Engineer: The target is an HMA domain-containing protein from Betaproteobacteria, possibly a single domain of it: MPETIFHIPTMRTQDDADAVMFELQDLPCVNQADVHLAEQTAWISHTAMIAPEDLAAALAEAGYEARVQGA

The starting antibody Fv, numbered sequentially along each chain, is: VH: EVQLVQSGAEVKKPGESLKISCKGSGYDFTRSRIGWVRQMPGKGLEWMGLIRPGRGTTEYSPSFQGQVTISADKSITTAYLQWSSLKASDTAMYYCARADFKNATIYDSWGQGTLVTVSS VL: DIVMTQTPLSSPVTLGQPASISCRSSQSLLGLIGINILSWLQQRPGQPPRLLIYEASNRASGVPDRFSGSGAGTDFTLKISRVEAEDVGVYYCMQLYQIPATFGGGTKVEIK

Folding the sequences together gives this model.
């Protein structure tokens, strides 16, 4: 199962973390997202039908820059 | 208090259509997923699919793809499960369940169930 | 699809005695952050399912401490330390780690 890890340097508050989690969880083909505010990371389990670039684009549209980590 | 209240029991004939509902309250409906689960008489639980009411996107179990339609109306915080043409084998209890956006890997709230009976 | 296999199918138990239910998954349920993504549900007669245990070992709110979950990877166990009359019902393991979600076949706990 495809997994993507993002670093999101603009995610700084719990409100940011909740927003990031919601945006990812609401995307099609996303199984789950685990967001870690202290590390500024998001760990996403998803199907191959959504690419890491699509996940990042959705976050960017919500105002969060995301960079793939450990790809 | 999170609550999922389902529509009442249905008695139908084969070939008829049906749409059953699951109304959520006590949480932000758009920040959740609603799953549908079938339990045939005397049998176990079967996951049918889910909807993400925020974007309105759905996912289906391969066993149920093309057999049912899952939808939602976020203005009344309600998810739906519907059949265009019921079969006797659709006789079952149907549950809705909620996963909050903070943990999409669990169903922490369940509806009371809707019994659907399909007989000729 | 992840296949979930439960044993036993039926567990008749004397009141006050322990019960143990096994669940095995066809694939590891260990998530990226090191958490085993496995739930246990309880379904009392005539009632909807109820979340009992999540993430293999965490009790849901209001669940008595006689219920405990353990295990990792592909092998999980639910234990009831002292079965009470209200514990009669069917117990299911469940994974929503990946879509489609899948359930074990269920274990009926009953008083003998």
């Amino acid at each position: 199962m495809p997994e993507t890890i993002f670093h999101i340097p603009t995610m700084r508050t719990q409100d940011d973390a909740d927003a990031v989690m919601f945006e990812l969880q609401d995307l099609p083909c996303v199984n789950q997202a685990d967001v870690h505010l202290a590390e500024q990371t998001a760990w996403i389990s998803h199907t191959a039908m959504i690419a890491p670039e699509d996940l990042a684009a959705a976050l960017a549209e919500a105002g969060y820059e995301a960079r793939v980590q450990g790809a | 208090e999170v609550q999922l209240v389902q529509s009442g029991a249905e008695v139908k004939k084969p070939g008829e259509s049906l749409k059953i509902s699951c109304k959520g309250s006590g949480y932000d409906f758009t920040r959740s997923r609603i799953g549908w689960v079938r339990q045939m008489p005397g049998k176990g639980l079967e996951w049918m699919g889910l909807i993400r009411p925020g974007r309105g996107t759905t996912e289906y179990s391969p066993s149920f793809q093309g057999q049912v339609t899952i939808s939602a109306d976020k203005s009344i915080t309600t998810a739906y499960l519907q059949w265009s043409s019921l079969k006797a084998s659709d006789t079952a209890m149907y549950y809705c369940a909620r996963a909050d956006f903070k943990n999409a890997t669990i169903y922490d709230s369940w509806g009371q169930g809707t019994l659907v009976t399909v007989s000729s | 699809d992840i296949v979930m296999t439960q044993t036993p199918l039926s567990s008749p138990v004397t009141l006050g005695q322990p019960a143990s239910i096994s669940c095995r998954s066809s694939q590891s349920l260990l998530g990226l952050i090191g958490i085993n993504i496995l739930s246990w549900l309880q379904q009392r007669p005539g009632q909807p399912p109820r979340l009992l245990i999540y993430e293999a070992s965490n009790r849901a709110s209001g669940v008595p401490d006689r219920f405990s979950g353990s295990g990792a990877g592909t092998d999980f166990t639910l234990k009831i330390s002292r079965v009470e009359a209200e514990d009669v019902g069917v117990y299911y393991c469940m994974q929503l780690y990946q879509i489609p979600a899948t359930f074990g076949g269920g274990t009926k706990v009953e008083i003998k």

Analyst: Every structure and binding outcome here comes from prediction rather than measurement.

Engineer: Does heavy-chain R52->V/K102->Y improve binding, or is it a liability?

Analyst: It's a large predicted liability, so the start remains the working design. Heavy-chain R52, in CDR-H2, hydrogen-bonds to the target backbone at Q25, L27 and V30, while K102, in CDR-H3, forms a salt bridge with target D18. Neither replacement offers that chemistry, but the variant has no reliable modelled position, and the blame can't be divided.

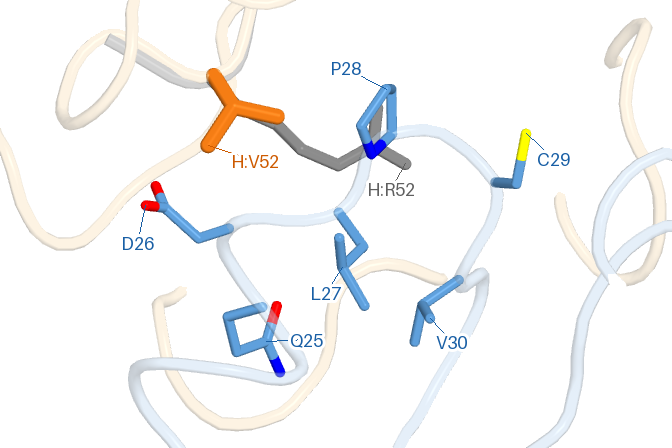
Heavy-chain R52->V, with the old side chain gray, the new one orange and target Q25 through V30 blue. The close-ups each come from a single predicted structure, whose polar contacts are dashed; a bond that most other predictions lack is treated as absent in the text.

Engineer: Is the binder worse after heavy-chain R52->N alone?

Analyst: Yes, it's predicted to bind worse. Asparagine can donate hydrogen bonds but is probably too short to span the target backbone as arginine does. Its placement is too uncertain to confirm that.

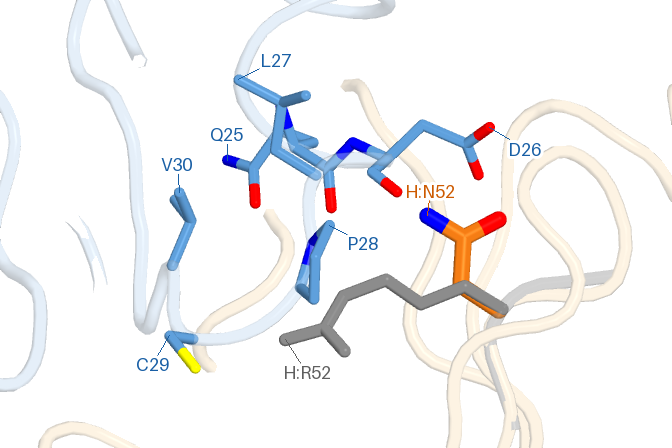
Heavy-chain R52->N laid onto the earlier pose, beside target Q25 through V30.

Engineer: If it carried light-chain G31->T, would binding get stronger?

Analyst: Yes, predicted binding strengthens, and this becomes the working design. The CDR-L1 glycine has no lasting contact, whereas threonine rests against target W43, plausibly giving that broad ring a surface to lie on. Light-chain Y97 also reaches W43, while light-chain L32 leaves it and gains a backbone hydrogen bond to target E3.

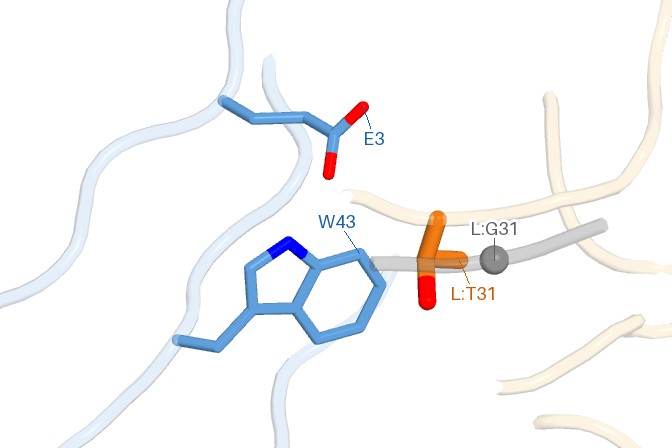
Light-chain G31->T with target E3 and W43.

Engineer: Does heavy-chain F101->R help or hurt?

Analyst: Neither; it's predicted to be neutral and isn't kept. This CDR-H3 phenylalanine covers target D18, M21 and F22, while arginine keeps only F22. Heavy-chain K102 loses its salt bridge but gains packing on target M21 and backbone hydrogen bonds to Q25 and Q32, which may compensate.

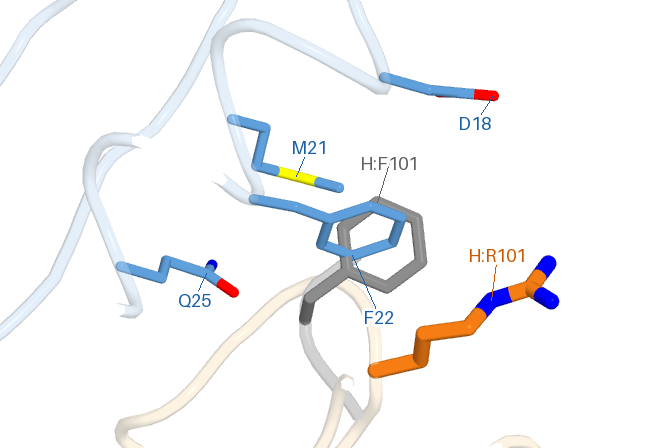
Heavy-chain F101->R with target D18, M21, F22 and Q25.

Engineer: Is heavy-chain R52->K worse than the working design?

Analyst: No, modelled binding is about the same, and arginine stays. In the working design it lies against target D26 and L27 and bonds to the V30 backbone. Lysine touches D26 and bonds to the backbone of Q25, L27 and V30, suggesting that another long, positive donor can serve.

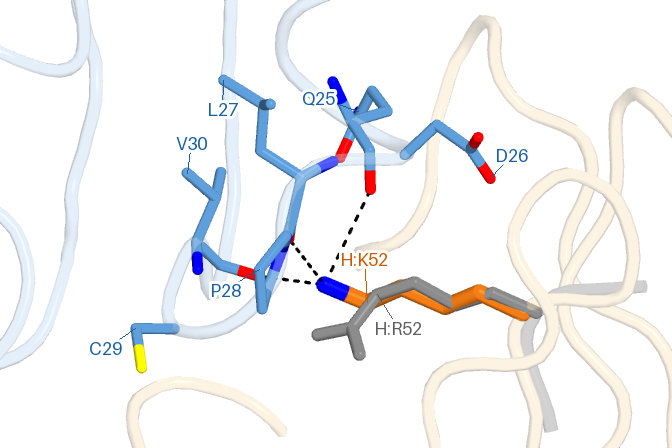
Heavy-chain R52->K with target Q25 through V30.

Engineer: Would heavy-chain R52->Y/T105->Y strengthen binding?

Analyst: No, it's expected to weaken greatly. Heavy-chain Y105 touches target Q32, as threonine does, but Y52 keeps only target D26, losing L27 and the V30 bond. Heavy-chain R31, R33 and R55 lose contacts too, so the added bulk may displace neighbors. This pair alone can't show which tyrosine is responsible.

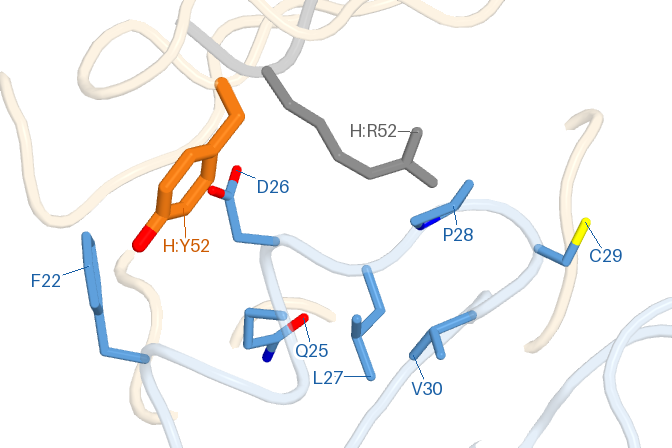
Heavy-chain R52->Y with target F22 and Q25 through V30.

Engineer: Is heavy-chain R52->F/R55->G an improvement or a liability?

Analyst: Neither; the prediction is neutral, and both arginines stay. Glycine gives up a salt bridge and hydrogen bonds with target D26. Phenylalanine settles against target F22, Q25 and D26, and heavy-chain T57 picks up hydrogen bonds to D26. That rearrangement may offset the losses.

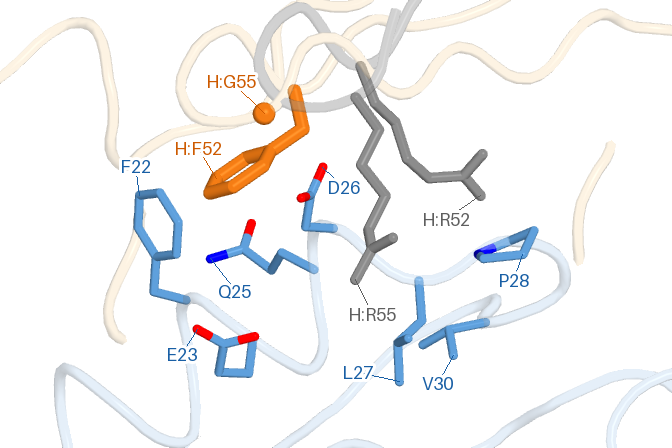
Heavy-chain R52->F/R55->G with target F22, E23, Q25 and D26.

Engineer: Is the binder worse with heavy-chain R52->Y by itself?

Analyst: Yes, it's predicted to bind far worse, so this substitution could suffice to explain the double-tyrosine result. The ring may fit poorly where arginine meets target D26, L27 and V30, though there is no trustworthy structure to show how.

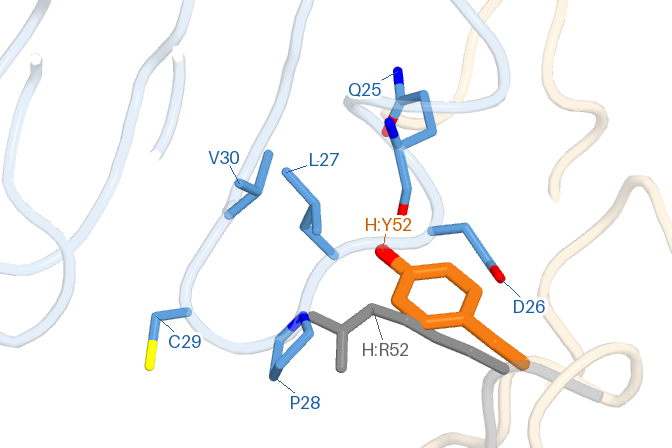
Heavy-chain R52->Y laid onto the earlier pose, beside target Q25 through V30.

Engineer: With heavy-chain F101->N/A104->G, would binding get stronger?

Analyst: No, computed binding weakens sharply. Asparagine touches target M21 and Q25 but abandons D18 and F22. Glycine only grazes target Q32, where alanine makes a backbone hydrogen bond, and light-chain I99 loses its bond to target N31. Lost aromatic packing, a floppier CDR-H3 or both could be responsible.

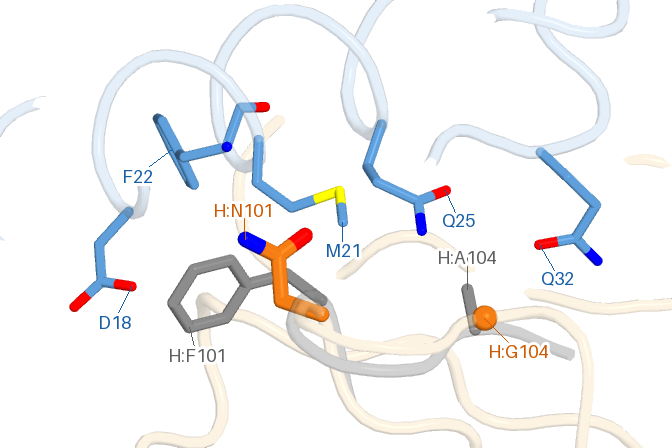
Heavy-chain F101->N/A104->G with target D18, M21, F22, Q25 and Q32.

Engineer: Does light-chain Q98->V improve binding or harm it?

Analyst: Neither, by the prediction, so it isn't adopted. Both side chains sit against target M1 from CDR-L3, suggesting that this contact doesn't need an amide. Light-chain Y97 loses a hydrogen bond to target E3 at no apparent cost.

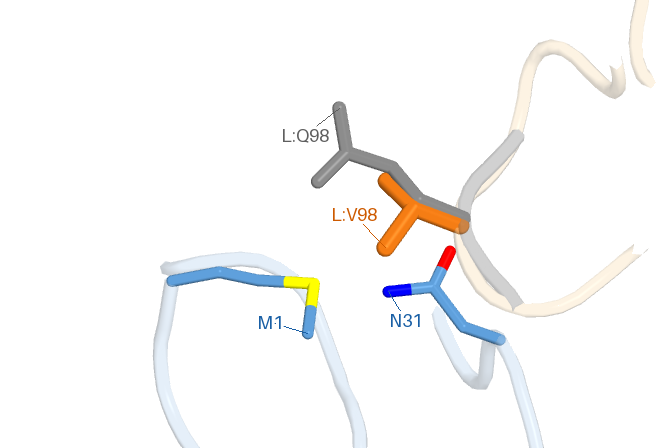
Light-chain Q98->V with target M1 and N31.

Engineer: Does light-chain I33->F make a worse binder?

Analyst: No, it's expected to bind about the same, and isoleucine stays. The larger ring in CDR-L1 keeps target D34 and W43 and adds H36 and T41. However, heavy-chain F101 leaves target M21, and backbone bonds to target D26 and E3 disappear, perhaps cancelling the gain.

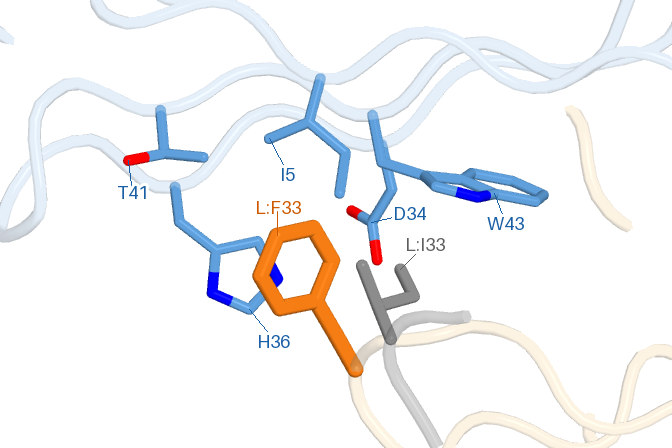
Light-chain I33->F with target D34, H36, T41 and W43.

Engineer: Would heavy-chain R52->Q/light-chain L96->Q bind more strongly?

Analyst: No, it's predicted to weaken instead. Heavy-chain Q52 merely brushes target P28 and C29, without arginine's hold on D26, L27 and V30. Light-chain position 96, in CDR-L3, loses its backbone bond to target Q32, and heavy-chain A104 and T105 release that residue too. Either substitution could contribute.

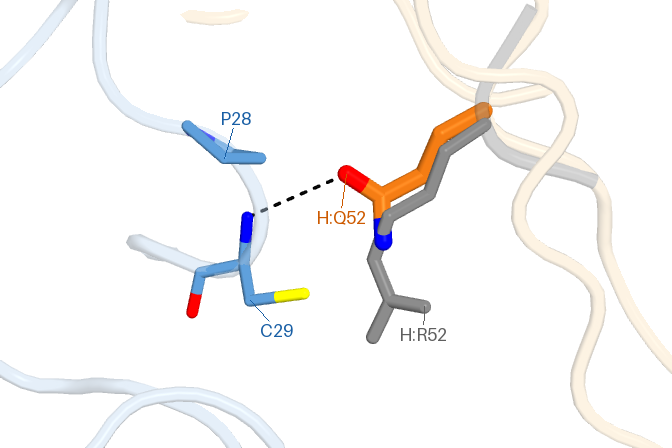
Heavy-chain R52->Q near target P28 and C29, with the old binder laid onto the new pose.

Engineer: Does light-chain L96->T/Q98->D improve binding, or is it a liability?

Analyst: It improves predicted binding, and both substitutions join the working design. The backbone bond from light-chain position 96 moves from target Q32 to N31, while aspartate keeps glutamine's contact with target M1. Heavy-chain T57, K102 and A104 gain packing on target P28, M21 and Q25, respectively, though some hydrogen bonds go. The interface may seat better overall, but neither substitution can be credited alone.

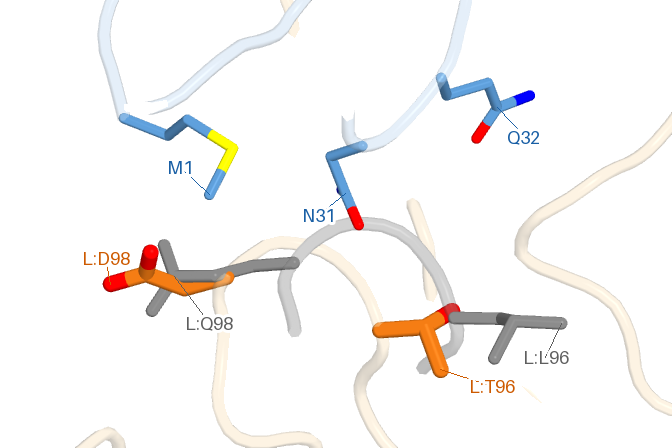
Light-chain L96->T/Q98->D with target M1, N31 and Q32.

Engineer: Is the binder worse after heavy-chain R55->S/N103->S?

Analyst: No, computed binding is about the same, and the pair isn't kept. Heavy-chain S55 loses the salt bridges to target E23 and D26 but retains the backbone-mediated bonds with D26, so the charge seems dispensable here. Heavy-chain position 103 has no persistent contact either way.

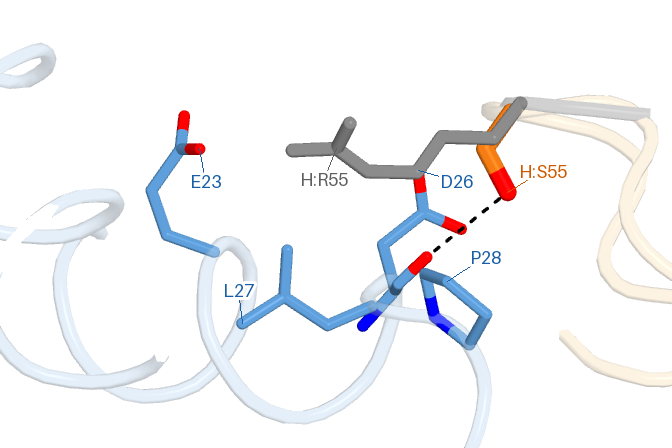
Heavy-chain R55->S with target E23, D26, L27 and P28.

Engineer: If it carried heavy-chain P53->S/light-chain I37->L, would binding get stronger?

Analyst: Yes, it's predicted to strengthen, and both are carried forward. Their own contacts explain little: serine grazes target D26, where proline has no steady contact, and the light-chain residue's faint touch moves from target Q32 and W43 to N31. New backbone bonds do link heavy-chain G54 to target D26, and heavy-chain A104 and T105 to target Q32. The pair may act indirectly, by letting the loops settle.

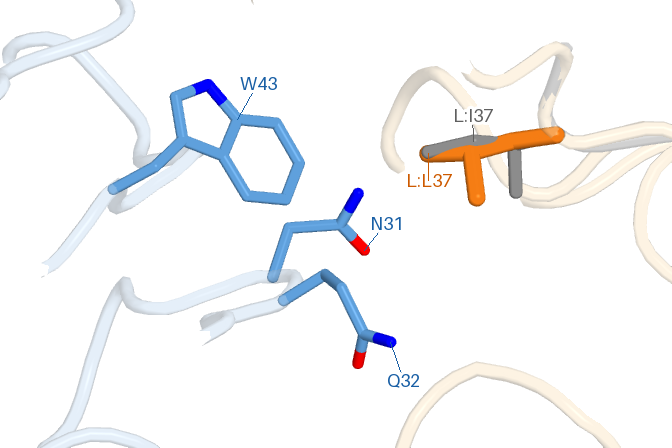
Light-chain I37->L with target N31, Q32 and W43.

Engineer: On this working design, does heavy-chain R52->Y help or hurt?

Analyst: It's a large predicted liability. Arginine here lies along target D26, L27 and P28 and bonds to the L27 and V30 backbone. Tyrosine touches Q25 and D26 and keeps the V30 bond, but misses L27 and P28. Heavy-chain T57 also leaves target P28, suggesting a poorer fit around that loop.

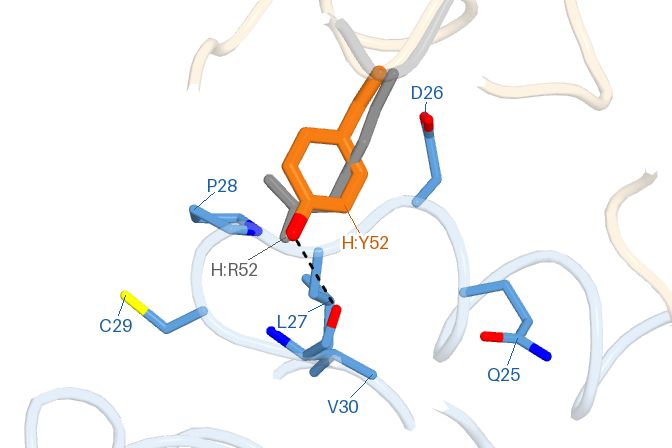
Heavy-chain R52->Y with target Q25 through V30.

Engineer: Is heavy-chain R31->E/R52->Y worse than the working design?

Analyst: Yes, modelled binding is far worse. Glutamate in CDR-H1 touches target F22 as arginine does, while tyrosine again misses target L27 and P28. Heavy-chain G54 loses its bond to target D26, and heavy-chain F101 leaves target D18. Tyrosine alone is already very costly, so glutamate's share is unclear.

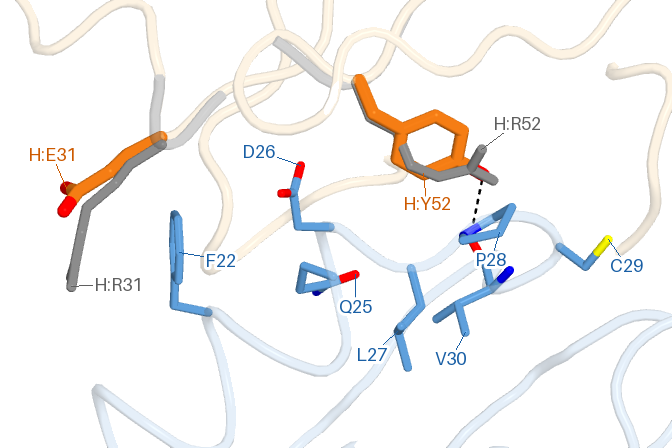
Heavy-chain R31->E/R52->Y with target F22 and Q25 through V30.

Engineer: Which variant ranks best overall?

Analyst: The one carrying heavy-chain P53->S and light-chain G31->T/I37->L/L96->T/Q98->D. It's predicted to bind far better than the start, with a confidently modelled interface. Its sequence is: VH: EVQLVQSGAEVKKPGESLKISCKGSGYDFTRSRIGWVRQMPGKGLEWMGLIRSGRGTTEYSPSFQGQVTISADKSITTAYLQWSSLKASDTAMYYCARADFKNATIYDSWGQGTLVTVSS VL: DIVMTQTPLSSPVTLGQPASISCRSSQSLLTLIGINLLSWLQQRPGQPPRLLIYEASNRASGVPDRFSGSGAGTDFTLKISRVEAEDVGVYYCMQTYDIPATFGGGTKVEIK

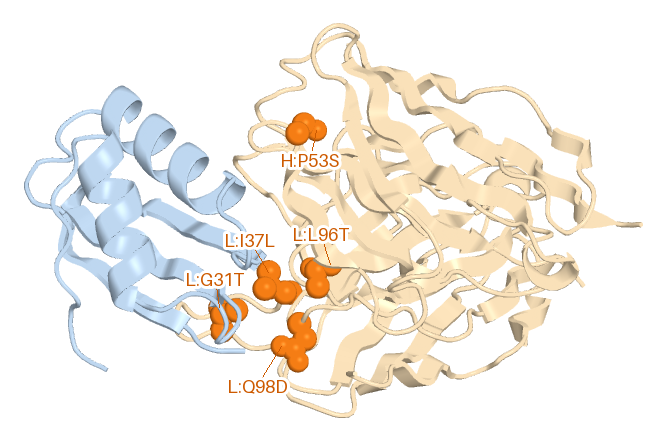
The final complex, with the target pale blue, the binder pale orange and side chains that differ from the start as orange spheres.

Engineer: What does this target want from a binder?

Analyst: The predictions favor hydrogen bonds to the target backbone from Q25 to N31, supplied by heavy-chain R33, R52 and E59. Heavy-chain position 52 suits a long, positive donor, either arginine or lysine, though phenylalanine is tolerated alongside R55->G. At heavy-chain 101, they favor a side chain large enough to reach target F22, such as phenylalanine or arginine.

On the light chain, they favor threonine at 31 against target W43, a hydrophobic residue at 33, and T96 with D98 near target N31 and M1. Heavy-chain S53 with light-chain L37 is also favored, perhaps for supporting backbone bonds to target D26 and Q32.

They argue against tyrosine or asparagine at heavy-chain 52, against the pairs that put valine or glutamine there, and against shrinking heavy-chain F101 and A104 together. Extra bulk at light-chain 33 brings no predicted gain, and the salt bridges from heavy-chain R55 appear optional.